User: How does a minibinder grip a site where exposed hydrophobic side chains lie among charged ones, spread over two helices and the edge of a strand? The target is a plasmid stabilization protein from Acidobacteriota.

Target sequence: MSQTSSPAHTKVAFKILFTEDALIDLEIILDYIRADDPEAAARFGNALLNHIELLATFPHIGAPVKQRKRVRKVLHTPVRIYYRIHEAKQIIEILHFWHTARQEPNF

Starting binder: MARKKRISLEEFRRFHKLGLEAVAIARKELPKGKIYDSFDELSGKEAKALGKAAKIFRDKAGYDDEEIAEKLRFLGVNPKLLYKIKSRFLSQ

Modelled complex:
């Protein structure tokens, strides 16, 4: 159990920030769904954002990404979320959204 | 991209809600799967609905013309038609 700071510094939850790349990725995904089924887009988008919000409390629930310092991935089917943890600043930086059904990255 | 700063989760929730609002307004008149390549293909009701959606994107979401044109593409509307939609409905 790591000690981050004393109670006087009370940084219990991380702040979530989206990079420009993440915004582009997510807007495209949501645009596709919204154009076809706004109700599904509402449900999917809200659930995805709620999942991301959990990272503020549980930053290490995602699996580490090999050879990417402080980067983790978590699955919200069918979208994988890549994020970086900045422990000292208490920031979670959302880096990319990847639709697993389209293209799998080569490893 | 016109915006270069990182945004918060709360800010993105707002963009998500605005996107749903705008598309819902457009879809009240524009059927899914129909493609519009000229302004004459839009009925008066369809054009007005697109004008309302585009106004939400511009005024509430702060999107620029390129971003709004891309939103039109997802709705089946040729991005080039933004010019006419702006002149008819977004003159400010």
């Amino acid at each position: 159990m790591s000690q981050t700071s004393s109670p006087a510094h009370t940084k219990v939850a991380f702040k979530i920030l989206f990079t420009e790349d993440a915004l582009i990725d997510l807007e495209i995904i949501l645009d596709y769904i919204r154009a076809d089924d706004p109700e599904a887009a509402a449900r999917f988008g809200n659930a995805l954002l709620n999942h991301i919000e959990l990272l503020a409390t549980f930053p290490h629930i995602g699996a580490p990404v090999k050879q990417r310092k402080r980067v983790r991935k978590v699955l919200h089917t069918p979208v994988r979320i890549y994020y970086r943890i900045h422990e000292a600043k208490q920031i979670i930086e959302i880096l990319h959204f990847w639709h697993t059904a389209r293209q799998e990255p080569n490893f | 991209m016109a915006r270069k700063k990182r945004i918060s989760l709360e800010e993105f929730r707002r963009f998500h809600k605005l996107g749903l609002e705008a598309v819902a307004i457009a879809r009240k008149e524009l059927p899914k799967g129909k493609i519009y390549d000229s302004f004459d293909e839009l009925s008066g009701k369809e054009a007005k609905a697109l004008g309302k959606a585009a106004k939400i994107f511009r005024d509430k979401a702060g999107y620029d013309d390129e971003e709004i044109a891309e939103k039109l593409r997802f709705l089946g509307v040729n991005p080039k038609l933004l010019y006419k939609i702006k002149s008819r409905f977004l003159s400010q």

Reply: It has to cover the nonpolar surface while finding partners for the polar groups it takes out of water. All the structures and binding effects discussed here are computed predictions, and none is measured. Each mutant is compared with the working design, meaning the best one so far.

User: Binder Arg27, in helix 1, hydrogen-bonds to the backbone of target Ala35. What does R27Q do?

Reply: The modelled interface deteriorates, so Arg27 stays. Glutamine only grazes target Arg34, Ala35 and Pro38, and is probably too short to make the backbone hydrogen bond.

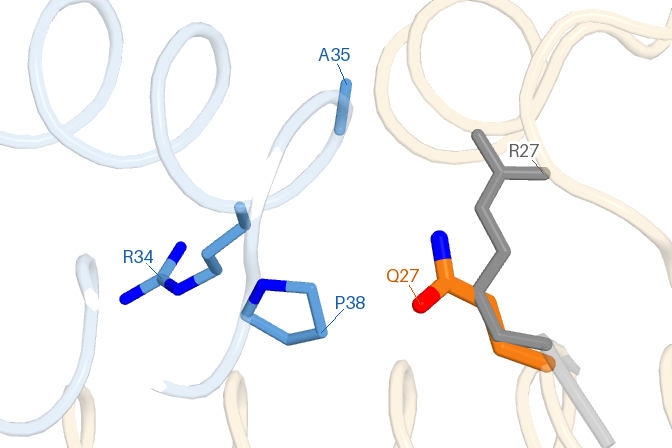
R27Q, with the old side chain gray, the new one orange, and target Arg34, Ala35 and Pro38 blue. Each close-up shows one of several predicted models, with close polar atoms joined by dashes; the text goes by what most predictions agree on, which may be fewer bonds.

User: A turn earlier, binder Val23 rests against target Arg34. What about V23W?

Reply: It is about level by the score and is not kept. Tryptophan spreads over target Asp31, Arg34, Ala35 and Pro38, but binder Leu20 and His16 exchange some of their partners, which may offset the added coverage.

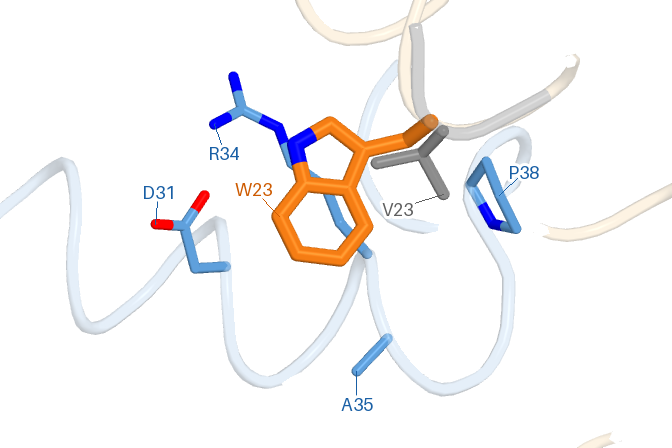
V23W beside target Asp31, Arg34, Ala35 and Pro38.

User: Binder His16, also in helix 1, touches target Leu30, Gly45 and Leu49 and hydrogen-bonds to Asn46. How does H16S fare?

Reply: It brings a large predicted loss. The binder cannot be placed reliably, so there are no new contacts to read. Serine presumably leaves a gap between the target helices.

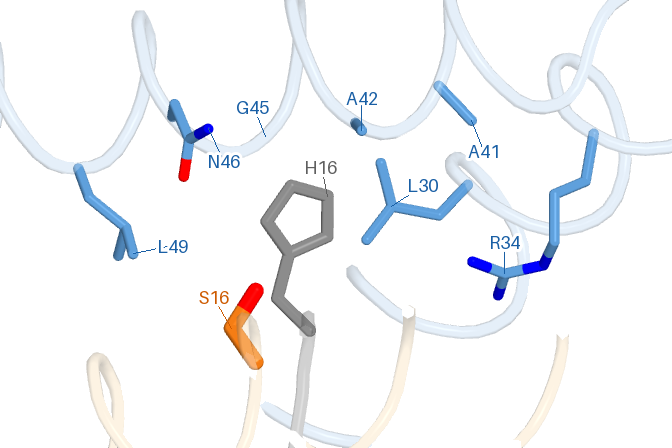
H16S near target Leu30, Gly45, Asn46 and Leu49.

User: Suppose R27W replaces the arginine that reaches the backbone of target Ala35?

Reply: The calculation strongly disfavors it and yields no trustworthy arrangement of the complex. A rigid indole probably cannot imitate arginine's flexible reach.

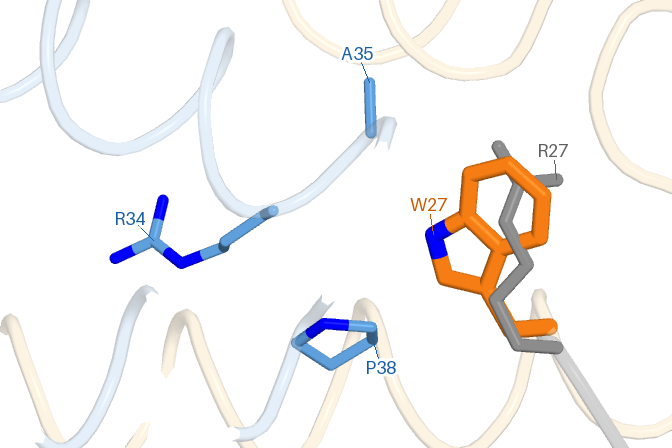
R27W with target Arg34, Ala35 and Pro38.

User: And H16V, where the histidine lies against target Leu30, Gly45 and Leu49?

Reply: This mutant is far inferior by the score, and its binding geometry is uncertain. Neither a small polar nor a small nonpolar residue replaces His16, suggesting that the ring's shape, its hydrogen bonding or both matter.

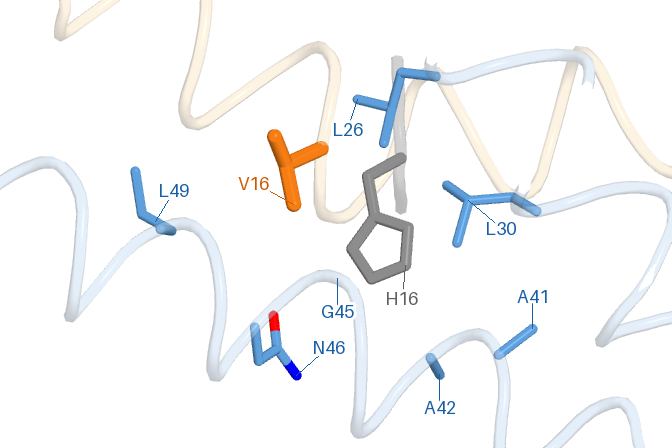
H16V among target Leu26, Leu30, Asn46 and Leu49.

User: Binder Leu20, in helix 1, contacts target Arg34, Ala41 and Ala42. What follows from L20P?

Reply: The modelled interface deteriorates sharply, with no dependable placement. Proline lacks the backbone NH that a helix needs and likely distorts this one.

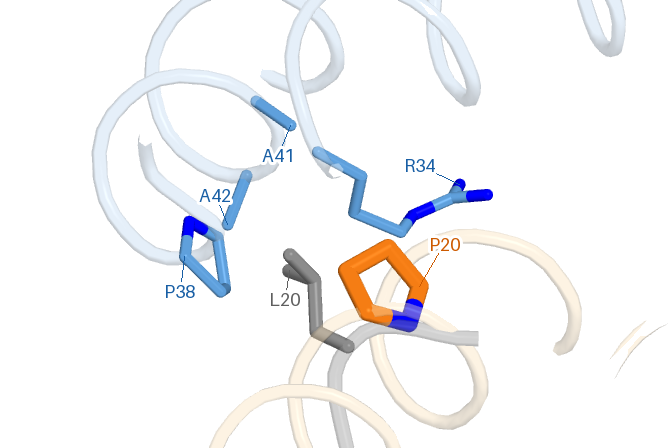
L20P facing target Arg34, Pro38, Ala41 and Ala42.

User: What does V23Q do at the valine touching target Arg34?

Reply: It is computed to be very unfavorable. Glutamine still touches Arg34, and binder His16 loses its bond to target Asn46. V23W loses that bond too without a net penalty, so the contacts do not explain the drop.

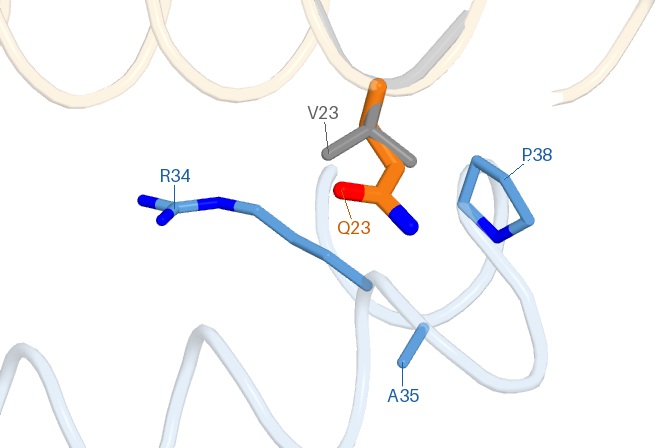
V23Q next to target Arg34, Ala35 and Pro38.

User: How about R27F, at the arginine bonded to target Ala35?

Reply: The predicted loss is large, and the starting binder remains the working design. Phenylalanine meets target Pro38 but cannot donate the hydrogen bond, and binder Lys32 loses its packing against target Asp36. Position 27 seems to need a long donor.

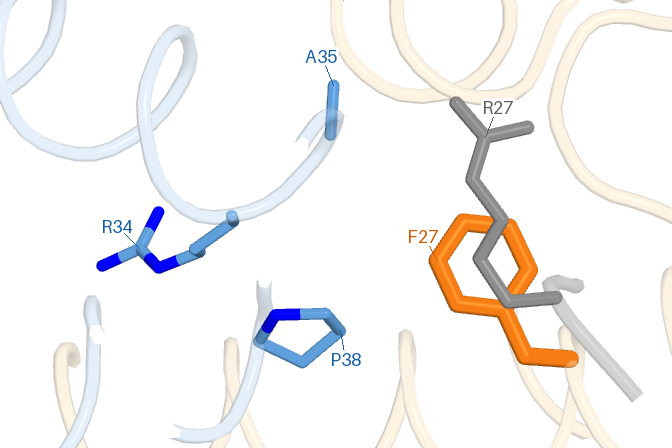
R27F alongside target Arg34, Ala35 and Pro38.

User: L20T changes the leucine lying on target Arg34, Ala41 and Ala42. What happens?

Reply: The modelled interface improves, and L20T enters the working design. Threonine hydrogen-bonds to target Arg34 and touches Pro38 and Ala42. Binder His16 trades its bond to target Asn46 for bonds to the Ala41 and Ala42 backbone, while binder Ala24 reaches target Pro38. A hydroxyl probably suits this partly polar spot better than plain hydrocarbon.

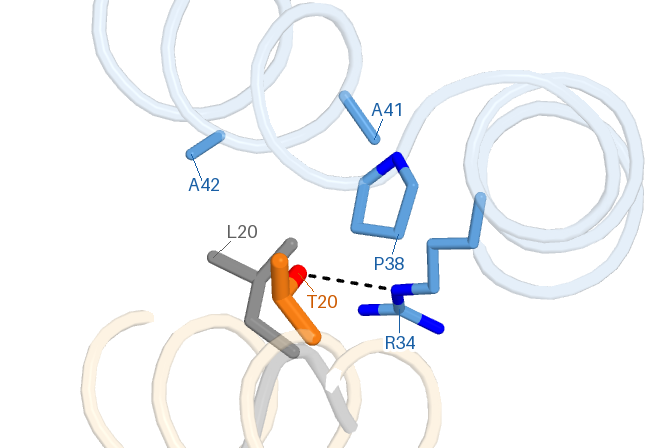
L20T with target Arg34, Pro38, Ala41 and Ala42.

User: Binder Val23 still leans on target Arg34. What does V23F give?

Reply: It gives a predicted gain and is carried forward with L20T. The ring lies across target Asp31, Arg34 and Ala35 with no other contacts lost. It may add coverage without the rearrangement seen with tryptophan, although that mutant has Leu20, so the comparison is imperfect.

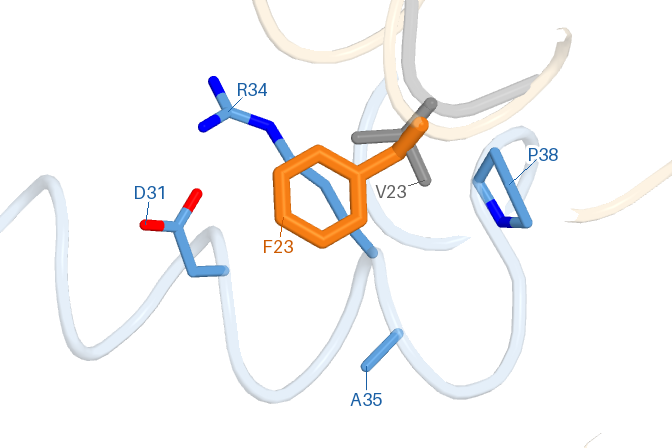
V23F beside target Asp31, Arg34, Ala35 and Pro38.

User: Binder Leu9, early in helix 1, makes a backbone hydrogen bond with target Ile16 and contacts Ile16, Phe18, Leu49 and Glu53. What about L9F?

Reply: It is inferior by the score, so leucine stays. Phenylalanine keeps those contacts and adds target Ile52, but binder Phe12 loses target Leu30 and binder Arg13 loses its bond to target Asn50. The extra bulk may displace its neighbors.

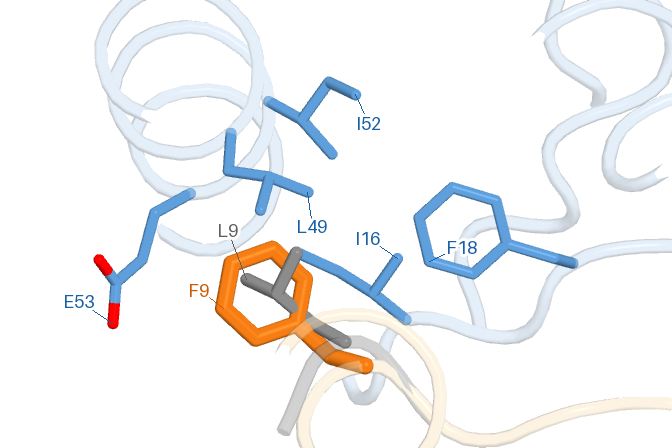
L9F amid target Ile16, Phe18, Leu49, Ile52 and Glu53.

User: In helix 3, binder Phe74 sits against target Asp31 and Tyr32. How does F74E compare?

Reply: The calculation disfavors it. Glutamate only brushes target Asp31, Tyr32 and Ala35. Lost packing and a negative charge near Asp31 are the likely costs.

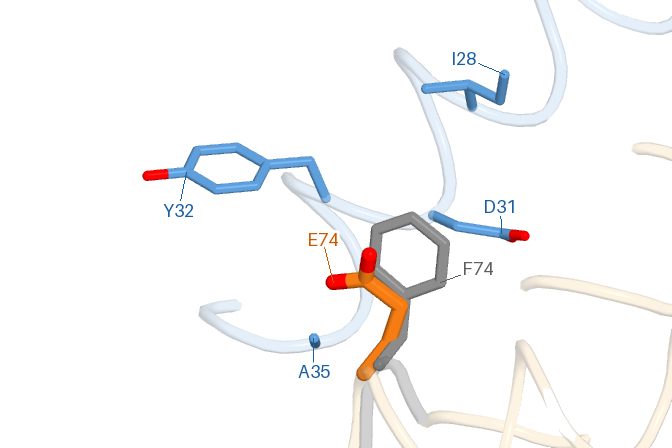
F74E near target Ile28, Asp31, Tyr32 and Ala35.

User: And F74M, at that same contact with target Asp31 and Tyr32?

Reply: The modelled interface is about as good, and Phe74 stays. Methionine keeps both contacts, suggesting that a flexible nonpolar chain can stand in for the ring.

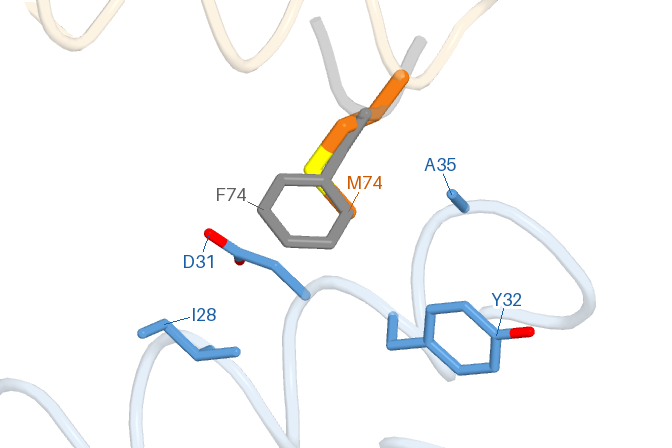
F74M with target Ile28, Asp31, Tyr32 and Ala35.

User: Binder Ser8, in the loop before helix 1, only skims target Ile16, Leu17 and Phe18. What does S8V do?

Reply: There is no clear predicted change, so it is not adopted. Valine settles on target Leu17 while binder Arg6 loses contact with target Phe18, perhaps an even trade.

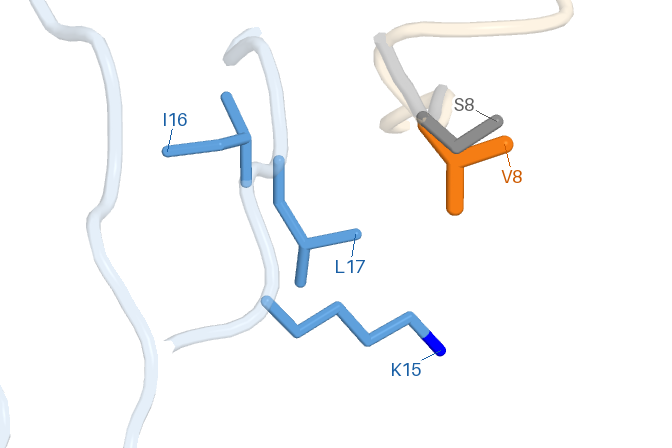
S8V along target Lys15, Ile16 and Leu17.

User: Binder Thr20 hydrogen-bonds to target Arg34 and touches Pro38 and Ala42. What comes of T20Y?

Reply: The two are roughly tied by the score, and threonine remains. Tyrosine keeps target Pro38 and Ala42 but hydrogen-bonds to Glu39 instead. Finding a polar partner may therefore matter more here than being small.

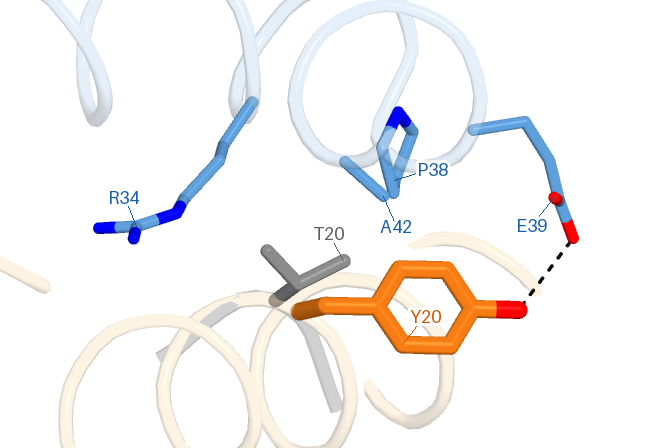
T20Y facing target Arg34, Pro38, Glu39 and Ala42.

User: Binder Tyr63, in a loop, hydrogen-bonds to target Glu27. What about Y63H?

Reply: It is computed to be about neutral and is not kept. Histidine makes no lasting contact with the target. The tyrosine's bond probably adds little, as is common where water competes.

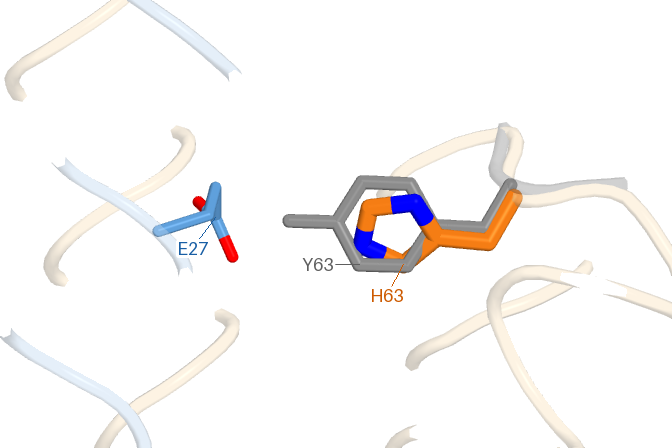
Y63H and target Glu27.

User: What does F74I do where the phenylalanine meets target Asp31 and Tyr32?

Reply: The calculation shows no real preference, so the working design stands. Isoleucine retains both contacts, as methionine does, which again points to nonpolar bulk as the requirement.

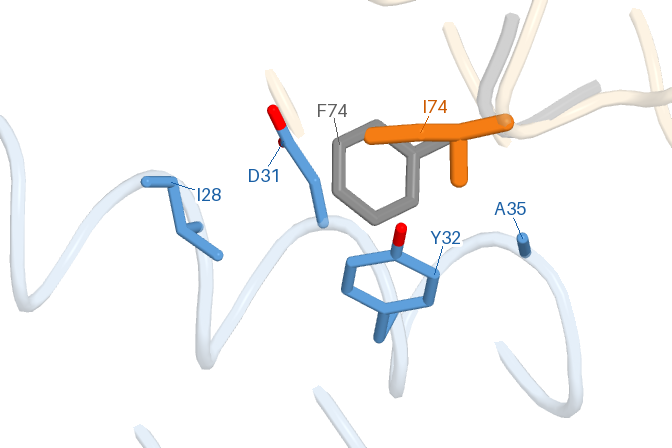
F74I beside target Ile28, Asp31, Tyr32 and Ala35.

User: Which design ranks highest overall?

Reply: L20T+V23F does. It is far superior to the start by the score, and its interface is predicted with confidence.

Its sequence: MARKKRISLEEFRRFHKLGTEAFAIARKELPKGKIYDSFDELSGKEAKALGKAAKIFRDKAGYDDEEIAEKLRFLGVNPKLLYKIKSRFLSQ

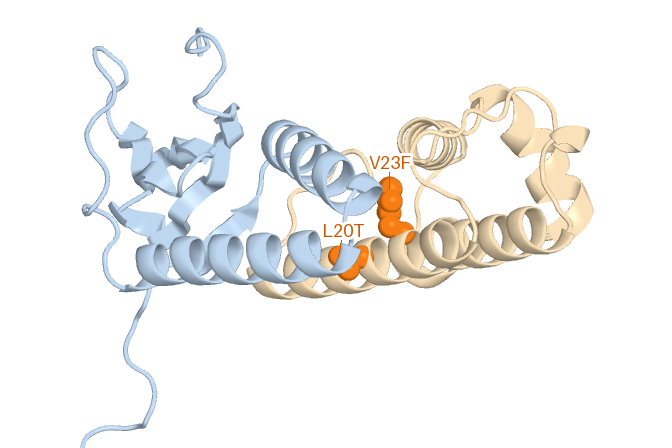
The whole complex, with the target pale blue, the binder pale orange and the L20T+V23F side chains as orange spheres.

User: What does this target want from a binder?

Reply: The predictions favor a helix laid across the target's two helices and anchored at the strand edge. There, binder Ile7 and Leu9 pair their backbones with target Phe18 and Ile16, while binder Leu9 and Phe12 cover the hydrophobic patch around target Phe18 and Leu49. Salt bridges surround this core, from binder Arg6, Arg13 and Lys32 to target Glu93, Glu53 and Asp36 respectively, and from binder Lys71 to target Glu27 and Asp31. Of these binder residues only Leu9 is varied, so the others' roles rest on the modelled structure.

Along helix 1, the calculation prefers leucine over phenylalanine at 9, histidine at 16, a hydroxyl-bearing threonine or tyrosine at 20, phenylalanine at 23 over target Arg34, and arginine at 27 to reach the backbone of target Ala35. Binder position 74 accepts phenylalanine, methionine or isoleucine, and loop positions 8 and 63 tolerate the mutations tried.

The predictions argue against small residues at binder position 16, proline at 20, glutamine at 23, glutamine or aromatic rings at 27, and a negative charge at 74 beside target Asp31.